# Reworking a nanobody interface on flavodoxin, mutation by mutation

The target is flavodoxin from Porphyromonadaceae: MKTIGLLYSKSTAFTAEVGARIAEAWGEGIEYVDIDTARLEDVEKHSALILGTPTYFNGELPSAWSEFLPEVEDADFTGKKVAIYGPGDQVGSPMSFADGVGILAEFFEALGAEIVGRTSEEGYSYEQSLAAREGSFLGLILDPTNQPELTDRRLSAWVKELKRELV

The starting nanobody, numbered sequentially along the chain as shown: QVQLVESGGGLVQAGGSLRLSCTASGRIRFIYKFAWFRQAPGKEREFLATVYWFGDYTYYMDSVKGRFTISRDKGKNTVYLQMDSLKPEDTAVYYCTAKDLIIPSYYYWGQGTQVTVSS

Predicted structure:
Amino acid sequence: MKTIGLLYSKSTAFTAEVGARIAEAWGEGIEYVDIDTARLEDVEKHSALILGTPTYFNGELPSAWSEFLPEVEDADFTGKKVAIYGPGDQVGSPMSFADGVGILAEFFEALGAEIVGRTSEEGYSYEQSLAAREGSFLGLILDPTNQPELTDRRLSAWVKELKRELV
Amino acid sequence: QVQLVESGGGLVQAGGSLRLSCTASGRIRFIYKFAWFRQAPGKEREFLATVYWFGDYTYYMDSVKGRFTISRDKGKNTVYLQMDSLKPEDTAVYYCTAKDLIIPSYYYWGQGTQVTVSS
Repeated sequence: MKTIGLLYSKSTAFTAEVGARIAEAWGEGIEYVDIDTARLEDVEKHSALILGTPTYFNGELPSAWSEFLPEVEDADFTGKKVAIYGPGDQVGSPMSFADGVGILAEFFEALGAEIVGRTSEEGYSYEQSLAAREGSFLGLILDPTNQPELTDRRLSAWVKELKRELV
Repeated sequence: QVQLVESGGGLVQAGGSLRLSCTASGRIRFIYKFAWFRQAPGKEREFLATVYWFGDYTYYMDSVKGRFTISRDKGKNTVYLQMDSLKPEDTAVYYCTAKDLIIPSYYYWGQGTQVTVSS
């Protein structure tokens, strides 16, 4: 049975809201994994992963992610596709815009994962982001603070394209 | 598990330049940013500049902005601090630090390298 693992913390409200919407739009074949309690086996069984994370002060990951990553640091993700989404605040944090997405991408790529679900930088205005690489984002970045009206369109388009990439 | 070794310090006259190096070894594949600090005798340790290992982000304190440049060479696992227009008040021990994704509350520190700027 091939399933998609959807990883985020329930304690990160917007990220969790988006996660729930992804699961609803995805339908069958996707399973939520709560990173606050997850173990390596909860991640290994999935053929592909969708990761959700906000970005905290100075471009840092929330504690749920930094406490979870050691559980998988020695795992082999070769052949596993990983897509990442998260909120950012391009006005409030222009020098570290959605860095959490970039940090997770670098971490899982170092374990052999293929990062998928890259998105266009069009329509954003920021100074620096670890999520930006070679003219595109390493995942889906949503800005509920400054561009809430674009959330639905950006998310719907991403899920549609991601279903094609992960099949 | 990460070791940082600073080098390139020494004596230089005011207005001169020095380039410090910090070479990282050990379990470094998850290191995501480096920074330089300094500590003058009798003073608290002072943050100077940071560079992310991935991407082009750098940040500088106002006291050194325009005079100091932080950079990295991924092929050599090395971070540099180019210090230009040095002043006697730049005299200090300079430390390299690094932070990784797995131990976010813990920074790795080098032993430091002395920079002395004479008038």

Everything below is computed rather than measured: a model generates the complexes, and the effects on binding are predictions that come from scoring those interfaces.

## CDR2 and CDR1 aromatic positions

The first mutant is p.Gly55Trp, in CDR2. It outperforms the starting design in silico and becomes the incumbent. The starting complex has no reliably placed interface, so there is no trustworthy "before" for Gly55. In the mutant, binder Trp55 lies against the target's Glu106 and Leu130, and its side chain hydrogen-bonds to the backbone of Leu130. Glycine has no side chain to offer, so the likely benefit is the large aromatic surface plus a polar group at its edge.

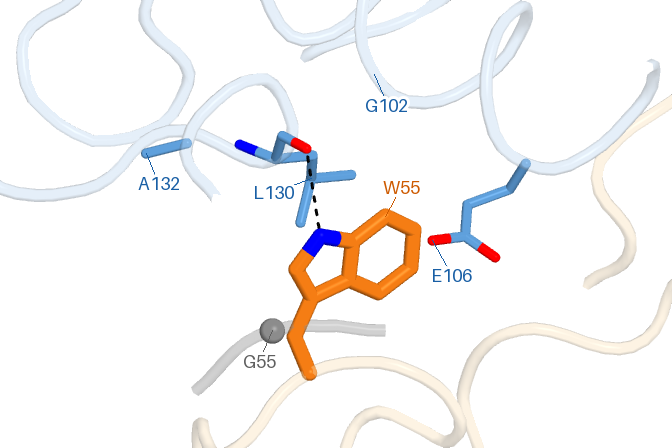
Close-up of p.Gly55Trp with the old side chain in gray, the new one in orange and the target's Gly102, Glu106, Leu130 and Ala132 in blue. In every panel, a dashed line is a polar contact in that particular model; only those that persist from model to model count as bonds in the text.

Next is p.Phe30Leu + p.Tyr57Asp, one mutation in CDR1 and one in CDR2. The predicted loss is large, and the incumbent stays. In the incumbent, binder Phe30 rests on the target's Glu73, Phe107 and Ala110. Binder Tyr57 covers the target's Gln128 and Leu130 and hydrogen-bonds through its side chain to the backbone of Ser129. In the mutant, neither new residue can be placed with confidence. Both mutations remove an aromatic ring, which probably costs contact surface, but the pair can't tell us which one matters more.

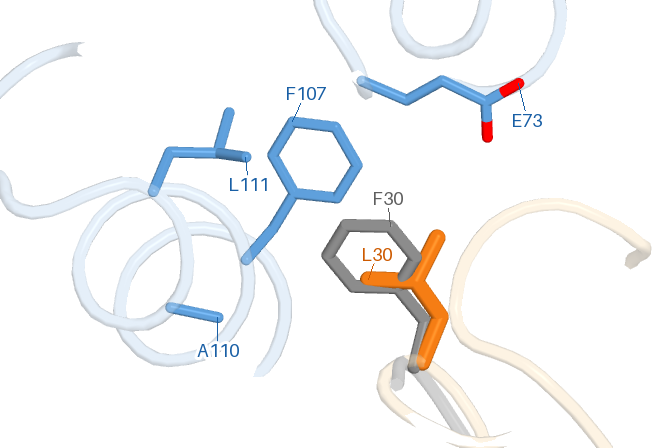
Close-up of p.Phe30Leu with the target's Glu73, Phe107, Ala110 and Leu111.

## The CDR3 tip and the neighboring loop positions

Now CDR3: p.Asp100Ser + p.Leu101Ile. Predicted affinity increases, and this double mutant is the new incumbent. Residue 100 has no lasting contact with the target as either Asp or Ser. Binder Leu101 sits on the target's Ile103, Glu106 and Phe107. Ile101 keeps Ile103 and Phe107, gives up Glu106, and gains a hydrogen bond from its own backbone to the target's Ser66. Binder Trp55 also picks up the target's Ile103. Leucine and isoleucine are similarly greasy, so the difference may lie in side-chain shape, though the change at 100 could contribute too.

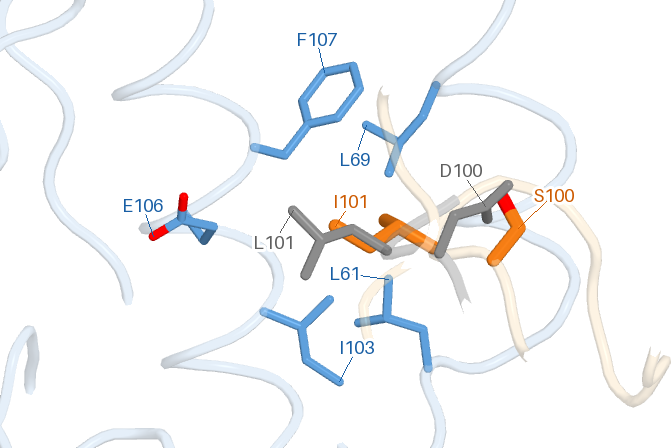
Close-up of p.Leu101Ile and p.Asp100Ser with the target's Leu61, Leu69, Ile103, Glu106 and Phe107.

The mutant p.Ile31Leu + p.Ser105Arg changes one residue in CDR1 and one in CDR3. It is predicted to be helpful and replaces the incumbent. The contacts don't explain why: neither position holds on to a target residue before or after. Arg105 does add a positive charge on a binder facing several acidic target residues, which might help at a distance, but that is only a guess.

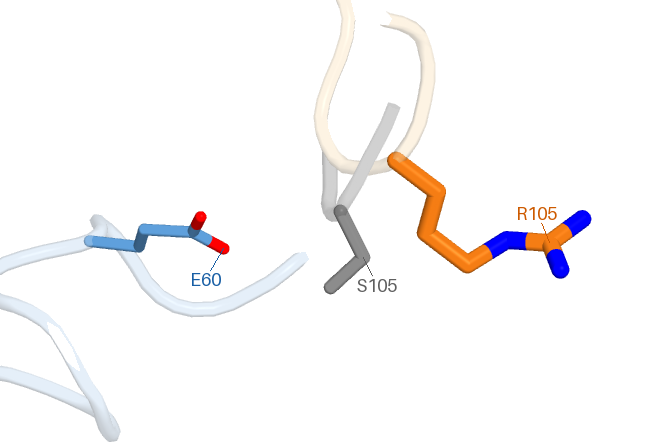
Close-up of p.Ser105Arg with the target's Glu60.

## The CDR2 surface

The mutant p.Trp55Ser + p.Tyr57Asn trims two CDR2 aromatics. It underperforms in silico, so the incumbent stays. Binder Trp55 had been covering the target's Ile103, Glu106 and Leu130, with a side-chain hydrogen bond to the backbone of Leu130; Ser55 only grazes Leu130. Binder Tyr57 had been covering Gln128, Ser129 and Leu130, with a side-chain hydrogen bond to the backbone of Ser129; Asn57 touches the same three lightly. Binder Tyr59 gains the target's Met95, which evidently doesn't make up for it. Small polar side chains probably leave too little surface here.

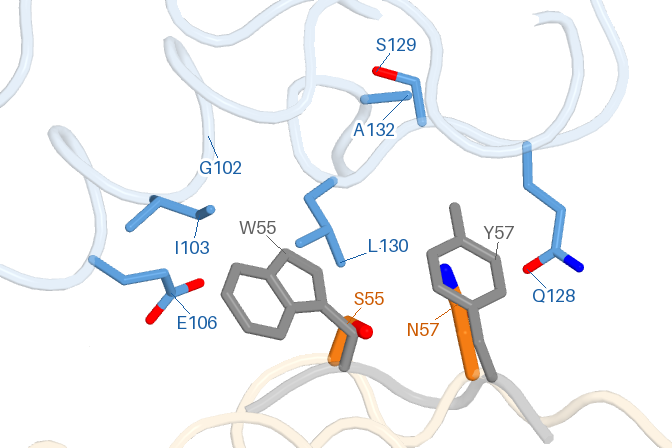
Close-up of p.Tyr57Asn and p.Trp55Ser with the target's Gly102, Ile103, Glu106, Gln128, Ser129, Leu130 and Ala132.

A single CDR2 mutation follows, p.Tyr52Arg. Predicted binding is far weaker, and the incumbent is unchanged. Binder Tyr52 lies on the target's Leu130, whereas Arg52 has no dependable position in the model. A charged side chain is likely a poor partner for a greasy leucine, and here nothing else has changed to share the blame.

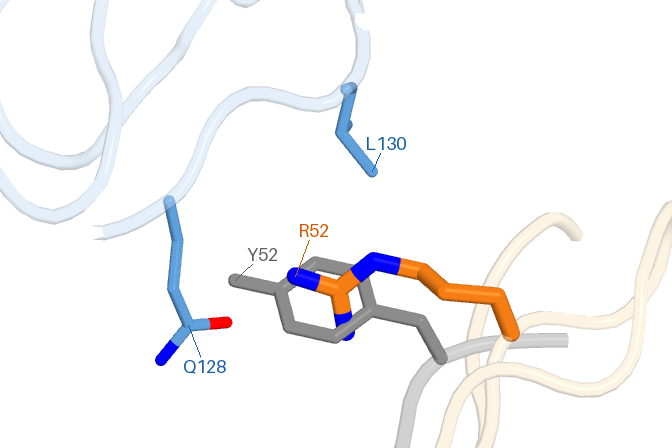
Close-up of p.Tyr52Arg with the target's Gln128 and Leu130.

The mutant p.Trp55Gly + p.Ile101Leu touches CDR2 and CDR3 together. It is predicted to be severely harmful and isn't carried forward. Gly55 loses every lasting contact that Trp55 made. Leu101 still covers the target's Ile103 and Phe107 but lacks the backbone hydrogen bond to Ser66. Binder Tyr57 also loses its hydrogen bond to the backbone of Ser129, while binder Phe30 gains the target's Glu73. Losing the broad indole surface is a plausible cause, but the two mutations aren't separated.

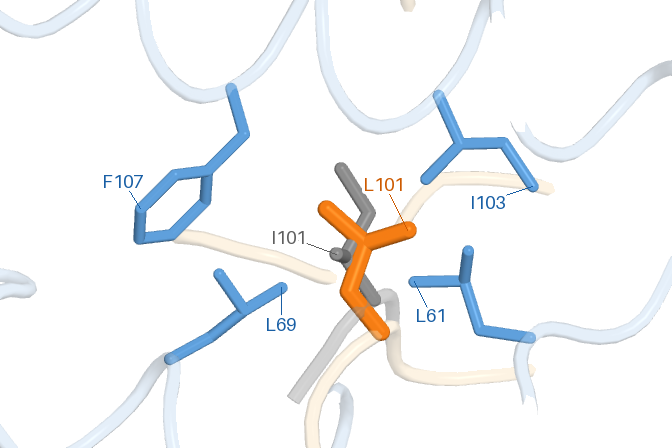
Close-up of p.Ile101Leu with the target's Leu61, Leu69, Ile103 and Phe107.

With p.Phe54Trp, again in CDR2, one aromatic replaces another. The result is a plain predicted loss, and the incumbent holds. Both Phe54 and Trp54 rest on the target's Glu106, so the contacts don't account for the drop. Trp is bulkier and may simply fit less well.

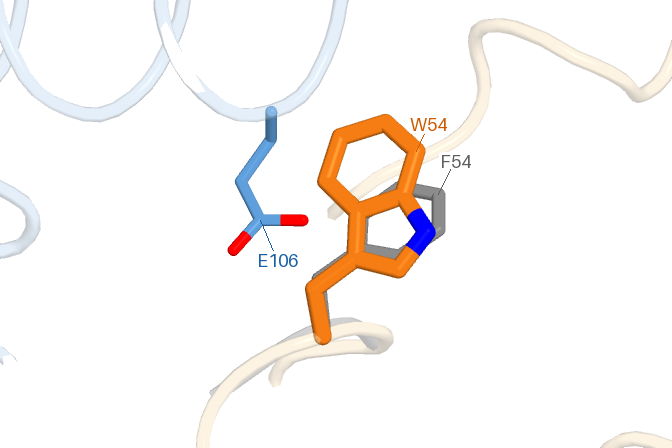
Close-up of p.Phe54Trp with the target's Glu106.

The mutant p.Tyr52Gln puts a neutral polar side chain at position 52. Predicted affinity decreases sharply, and the incumbent stays. Gln52 still touches the target's Leu130, just as Tyr52 does, so keeping the contact is not enough. Most likely, a flexible amide covers leucine less favorably than an aromatic ring.

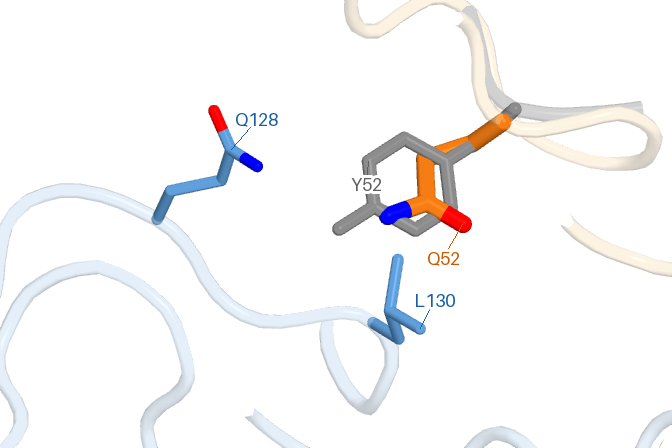
Close-up of p.Tyr52Gln with the target's Gln128 and Leu130.

## The basic side chains of CDR1 and CDR3

The mutant p.Arg29Tyr + p.Tyr57Gln spans CDR1 and CDR2. It underperforms by a wide margin in silico and is dropped. Binder Arg29 uses its side chain to hydrogen-bond to the backbone of the target's Glu73 and Ala110, and binder Tyr57 makes the contacts with Gln128, Ser129 and Leu130 described above. Neither replacement is placed confidently. Tyr29 lacks arginine's charge and most of its hydrogen-bonding capacity, while Gln57 lacks the ring; either could be behind the loss.

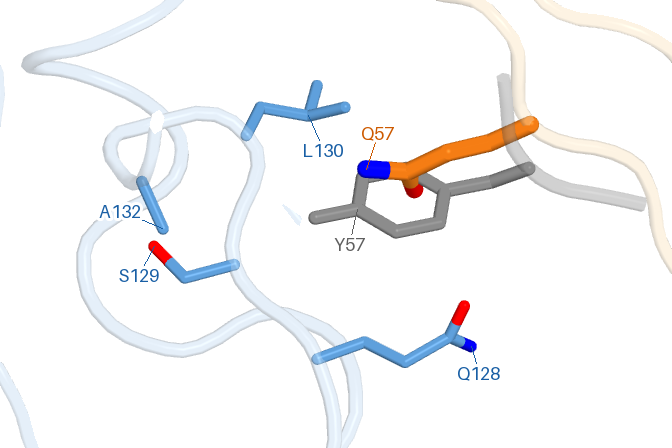
Close-up of p.Tyr57Gln with the target's Gln128, Ser129, Leu130 and Ala132.

In p.Phe54Ile + p.Lys99Tyr, a CDR2 mutation joins one in CDR3. This is another large predicted loss, and the incumbent remains. On paper the contacts survive: residue 54 still meets the target's Glu106, residue 99 still meets the target's Glu60, and binder Arg27 even gains a salt bridge with Asp74. The contact list therefore doesn't explain the result. One possible factor is that Tyr99 no longer brings a positive charge to Glu60.

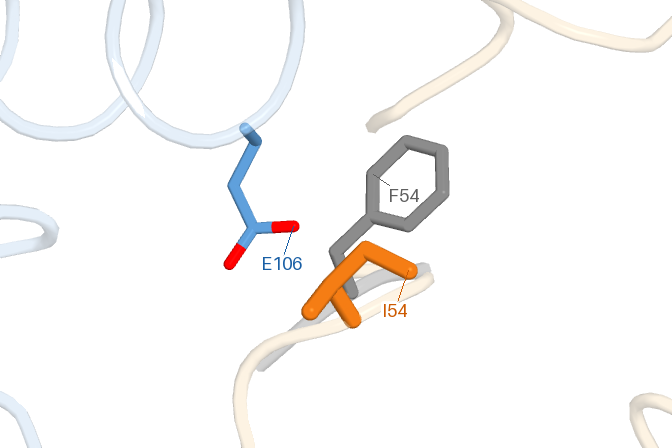
Close-up of p.Phe54Ile with the target's Glu106.

The mutant p.Arg27Tyr + p.Tyr52Asn pairs CDR1 with CDR2. Predicted binding is much weaker, leaving the incumbent in place. Binder Arg27 forms a salt bridge with the target's Glu73, which Tyr27 reduces to a hydrogen bond. Asn52 still touches Leu130. Nearby, binder Tyr32 gains Leu130, and binder Trp55 swaps the target's Ile103 for Arg133. Removing a positive charge opposite a glutamate should hurt, but position 52 is changed as well, so the loss can't be assigned.

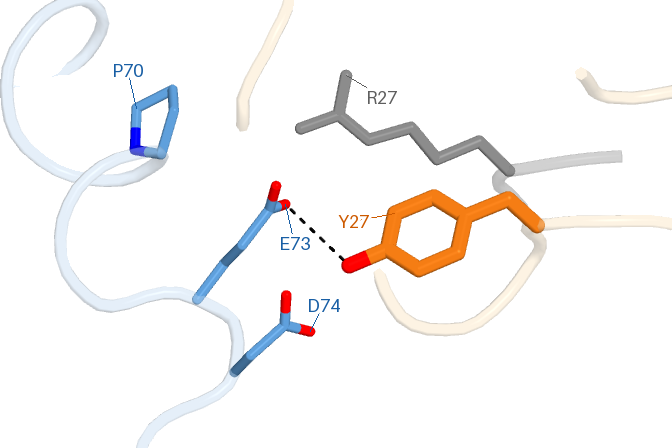
Close-up of p.Arg27Tyr with the target's Pro70, Glu73 and Asp74.

The mutant p.Arg29Lys + p.Phe30Leu makes two conservative-looking CDR1 changes. Even so, it is predicted to be badly harmful and goes no further. Lys29 keeps the charge but loses arginine's hydrogen bonds to the backbone of the target's Glu73 and Ala110, only skimming Glu73, Asp74 and Leu111. Leu30 trades Ala110 for Glu73 and keeps Phe107. In CDR3, binder Ile102 exchanges Phe107 for Ser66, and binder Pro104 lets go of Ser66. Lysine has fewer hydrogen-bonding groups than arginine, which may be part of the problem.

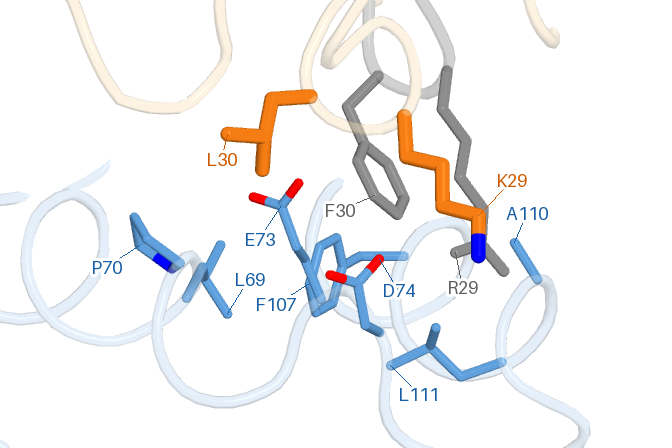
Close-up of p.Phe30Leu and p.Arg29Lys with the target's Leu69, Pro70, Glu73, Asp74, Phe107, Ala110 and Leu111.

## CDR1 on the helix, with CDR2 and CDR3 alongside

The mutant p.Phe30Trp + p.Phe54His alters one aromatic in CDR1 and one in CDR2. It outperforms the incumbent in silico and takes its place. Phe30 covers the target's Phe107 and Ala110; Trp30 covers those plus Glu73 and Leu111, and hydrogen-bonds to Glu73. His54 stays on Glu106 and adds a hydrogen bond to it. Binder Ile102 loses Leu69 and Phe107, apparently an affordable price. Both new side chains combine a ring with a polar group beside an acidic residue, which plausibly helps, though their shares are unknown.

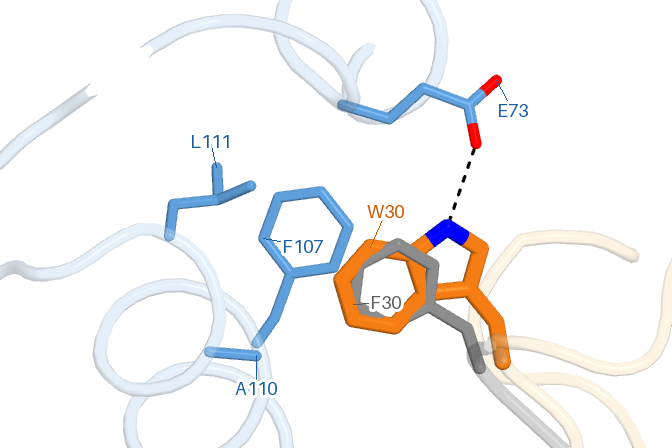
Close-up of p.Phe30Trp with the target's Glu73, Phe107, Ala110 and Leu111.

The mutant p.Tyr52Arg + p.Ile102Thr brings Arg52 back, this time with a CDR3 change. The predicted loss is large, and the incumbent stands. Binder Tyr52 had been touching the target's Leu130 and binder Ile102 the target's Pro70; neither replacement is confidently placed. Arg52 alone was already predicted to be very harmful, so this mutant says little about Thr102.

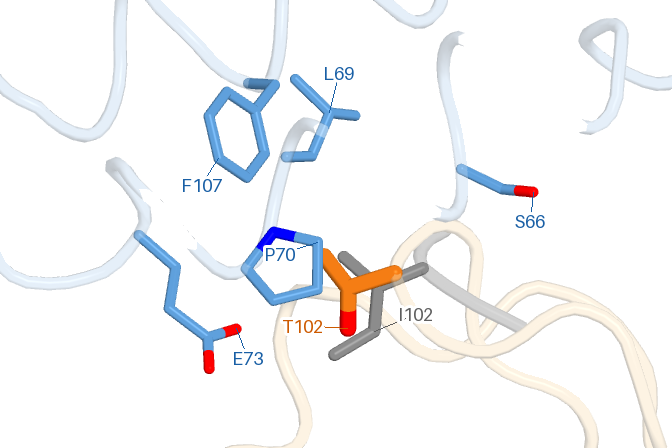
Close-up of p.Ile102Thr with the target's Ser66, Leu69, Pro70, Glu73 and Phe107.

Now p.Ile101Leu is tested by itself in CDR3. Predicted affinity falls steeply, and the incumbent is kept. Leu101 holds the target's Ile103 but loses Phe107 and the backbone hydrogen bond to Ser66. Binder Ile102 gains Leu69 and Phe107, while binder Tyr32 loses Ile103 and binder Pro104 loses Ser63. Since greasiness barely changes, side-chain shape is the likelier issue.

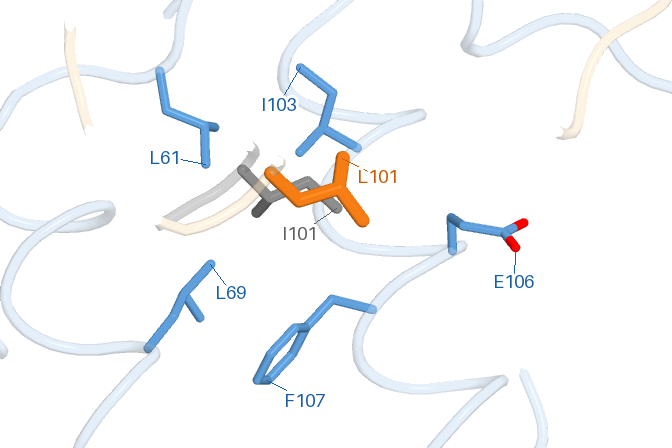
Close-up of p.Ile101Leu with the target's Leu61, Leu69, Ile103, Glu106 and Phe107.

Finally, p.Trp55Ser is also tried alone in CDR2. It underperforms heavily in silico, and the incumbent is retained. Ser55 merely brushes the target's Leu130, losing Ile103, Glu106 and the hydrogen bond to the Leu130 backbone. Binder Tyr57 also loses its contact with Leu130 and its hydrogen bond to the Ser129 backbone. The small hydroxyl side chain probably can't replace the indole's surface.

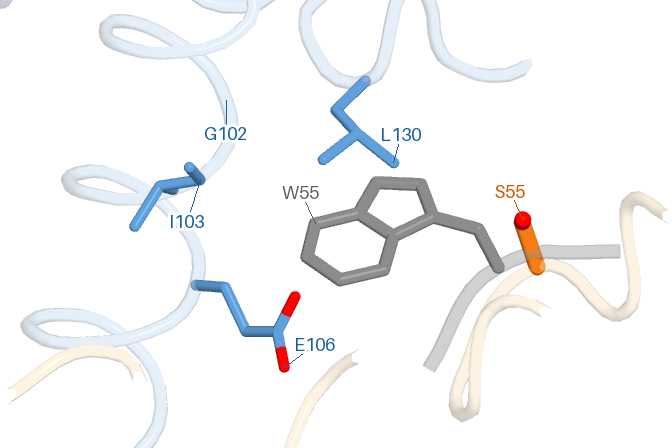
Close-up of p.Trp55Ser with the target's Gly102, Ile103, Glu106 and Leu130.

The overall best is therefore the p.Phe30Trp + p.Phe54His mutant, which also carries Leu31, Trp55, Ser100, Ile101 and Arg105. It is predicted to be far better than the starting design, with a confidently modelled interface: QVQLVESGGGLVQAGGSLRLSCTASGRIRWLYKFAWFRQAPGKEREFLATVYWHWDYTYYMDSVKGRFTISRDKGKNTVYLQMDSLKPEDTAVYYCTAKSIIIPRYYYWGQGTQVTVSS

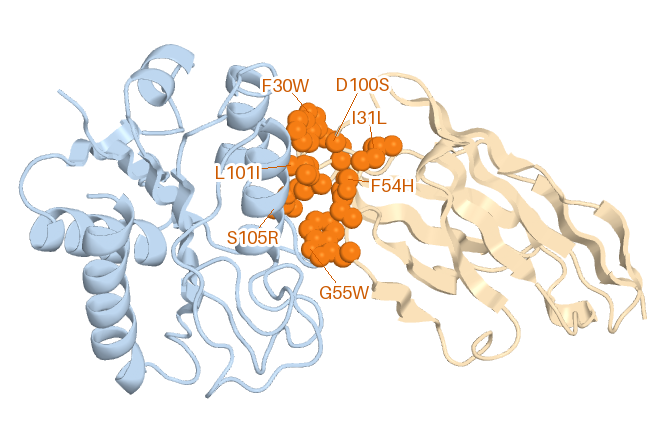
The whole final complex, with the target in pale blue, the binder in pale orange and the side chains that differ from the start as orange spheres.

## What this target wants from a binder

The predictions favor an aromatic CDR2 surface over the target's Leu130. The clearest cases are Trp55, where Ser alone is strongly unfavorable, and Tyr52, where Arg and Gln each fail alone. Tyr57 looks important too, since Asp, Asn and Gln all accompany losses, but always alongside a second mutation.

Against the target's Phe107 and Ala110, position 30 appears to want a large aromatic. Trp, which also reaches Glu73, comes with a gain and Leu with losses, though never in isolation. Position 54 faces Glu106: Trp alone is worse than Phe, and His arrives with a gain it shares with Trp30.

In CDR3, Ile101 is favored over Leu, as the single mutant shows. Ile102 and Pro104 add contacts with the target's Pro70, Ser63 and Ser66, but their own value is untested or unclear.

The target's acidic residues seem to suit basic partners: Arg27 by Glu73, Lys99 by Glu60, and Arg29 on the Glu73 backbone. Replacing any of them coincides with a large predicted loss, always with another change present. Positions 31, 100 and 105 make no lasting contact, so their part in the gains remains unexplained.

What the predictions advise against is small, polar or charged side chains over Leu130, and the assumption that a similar residue, or a surviving contact, means a harmless mutation.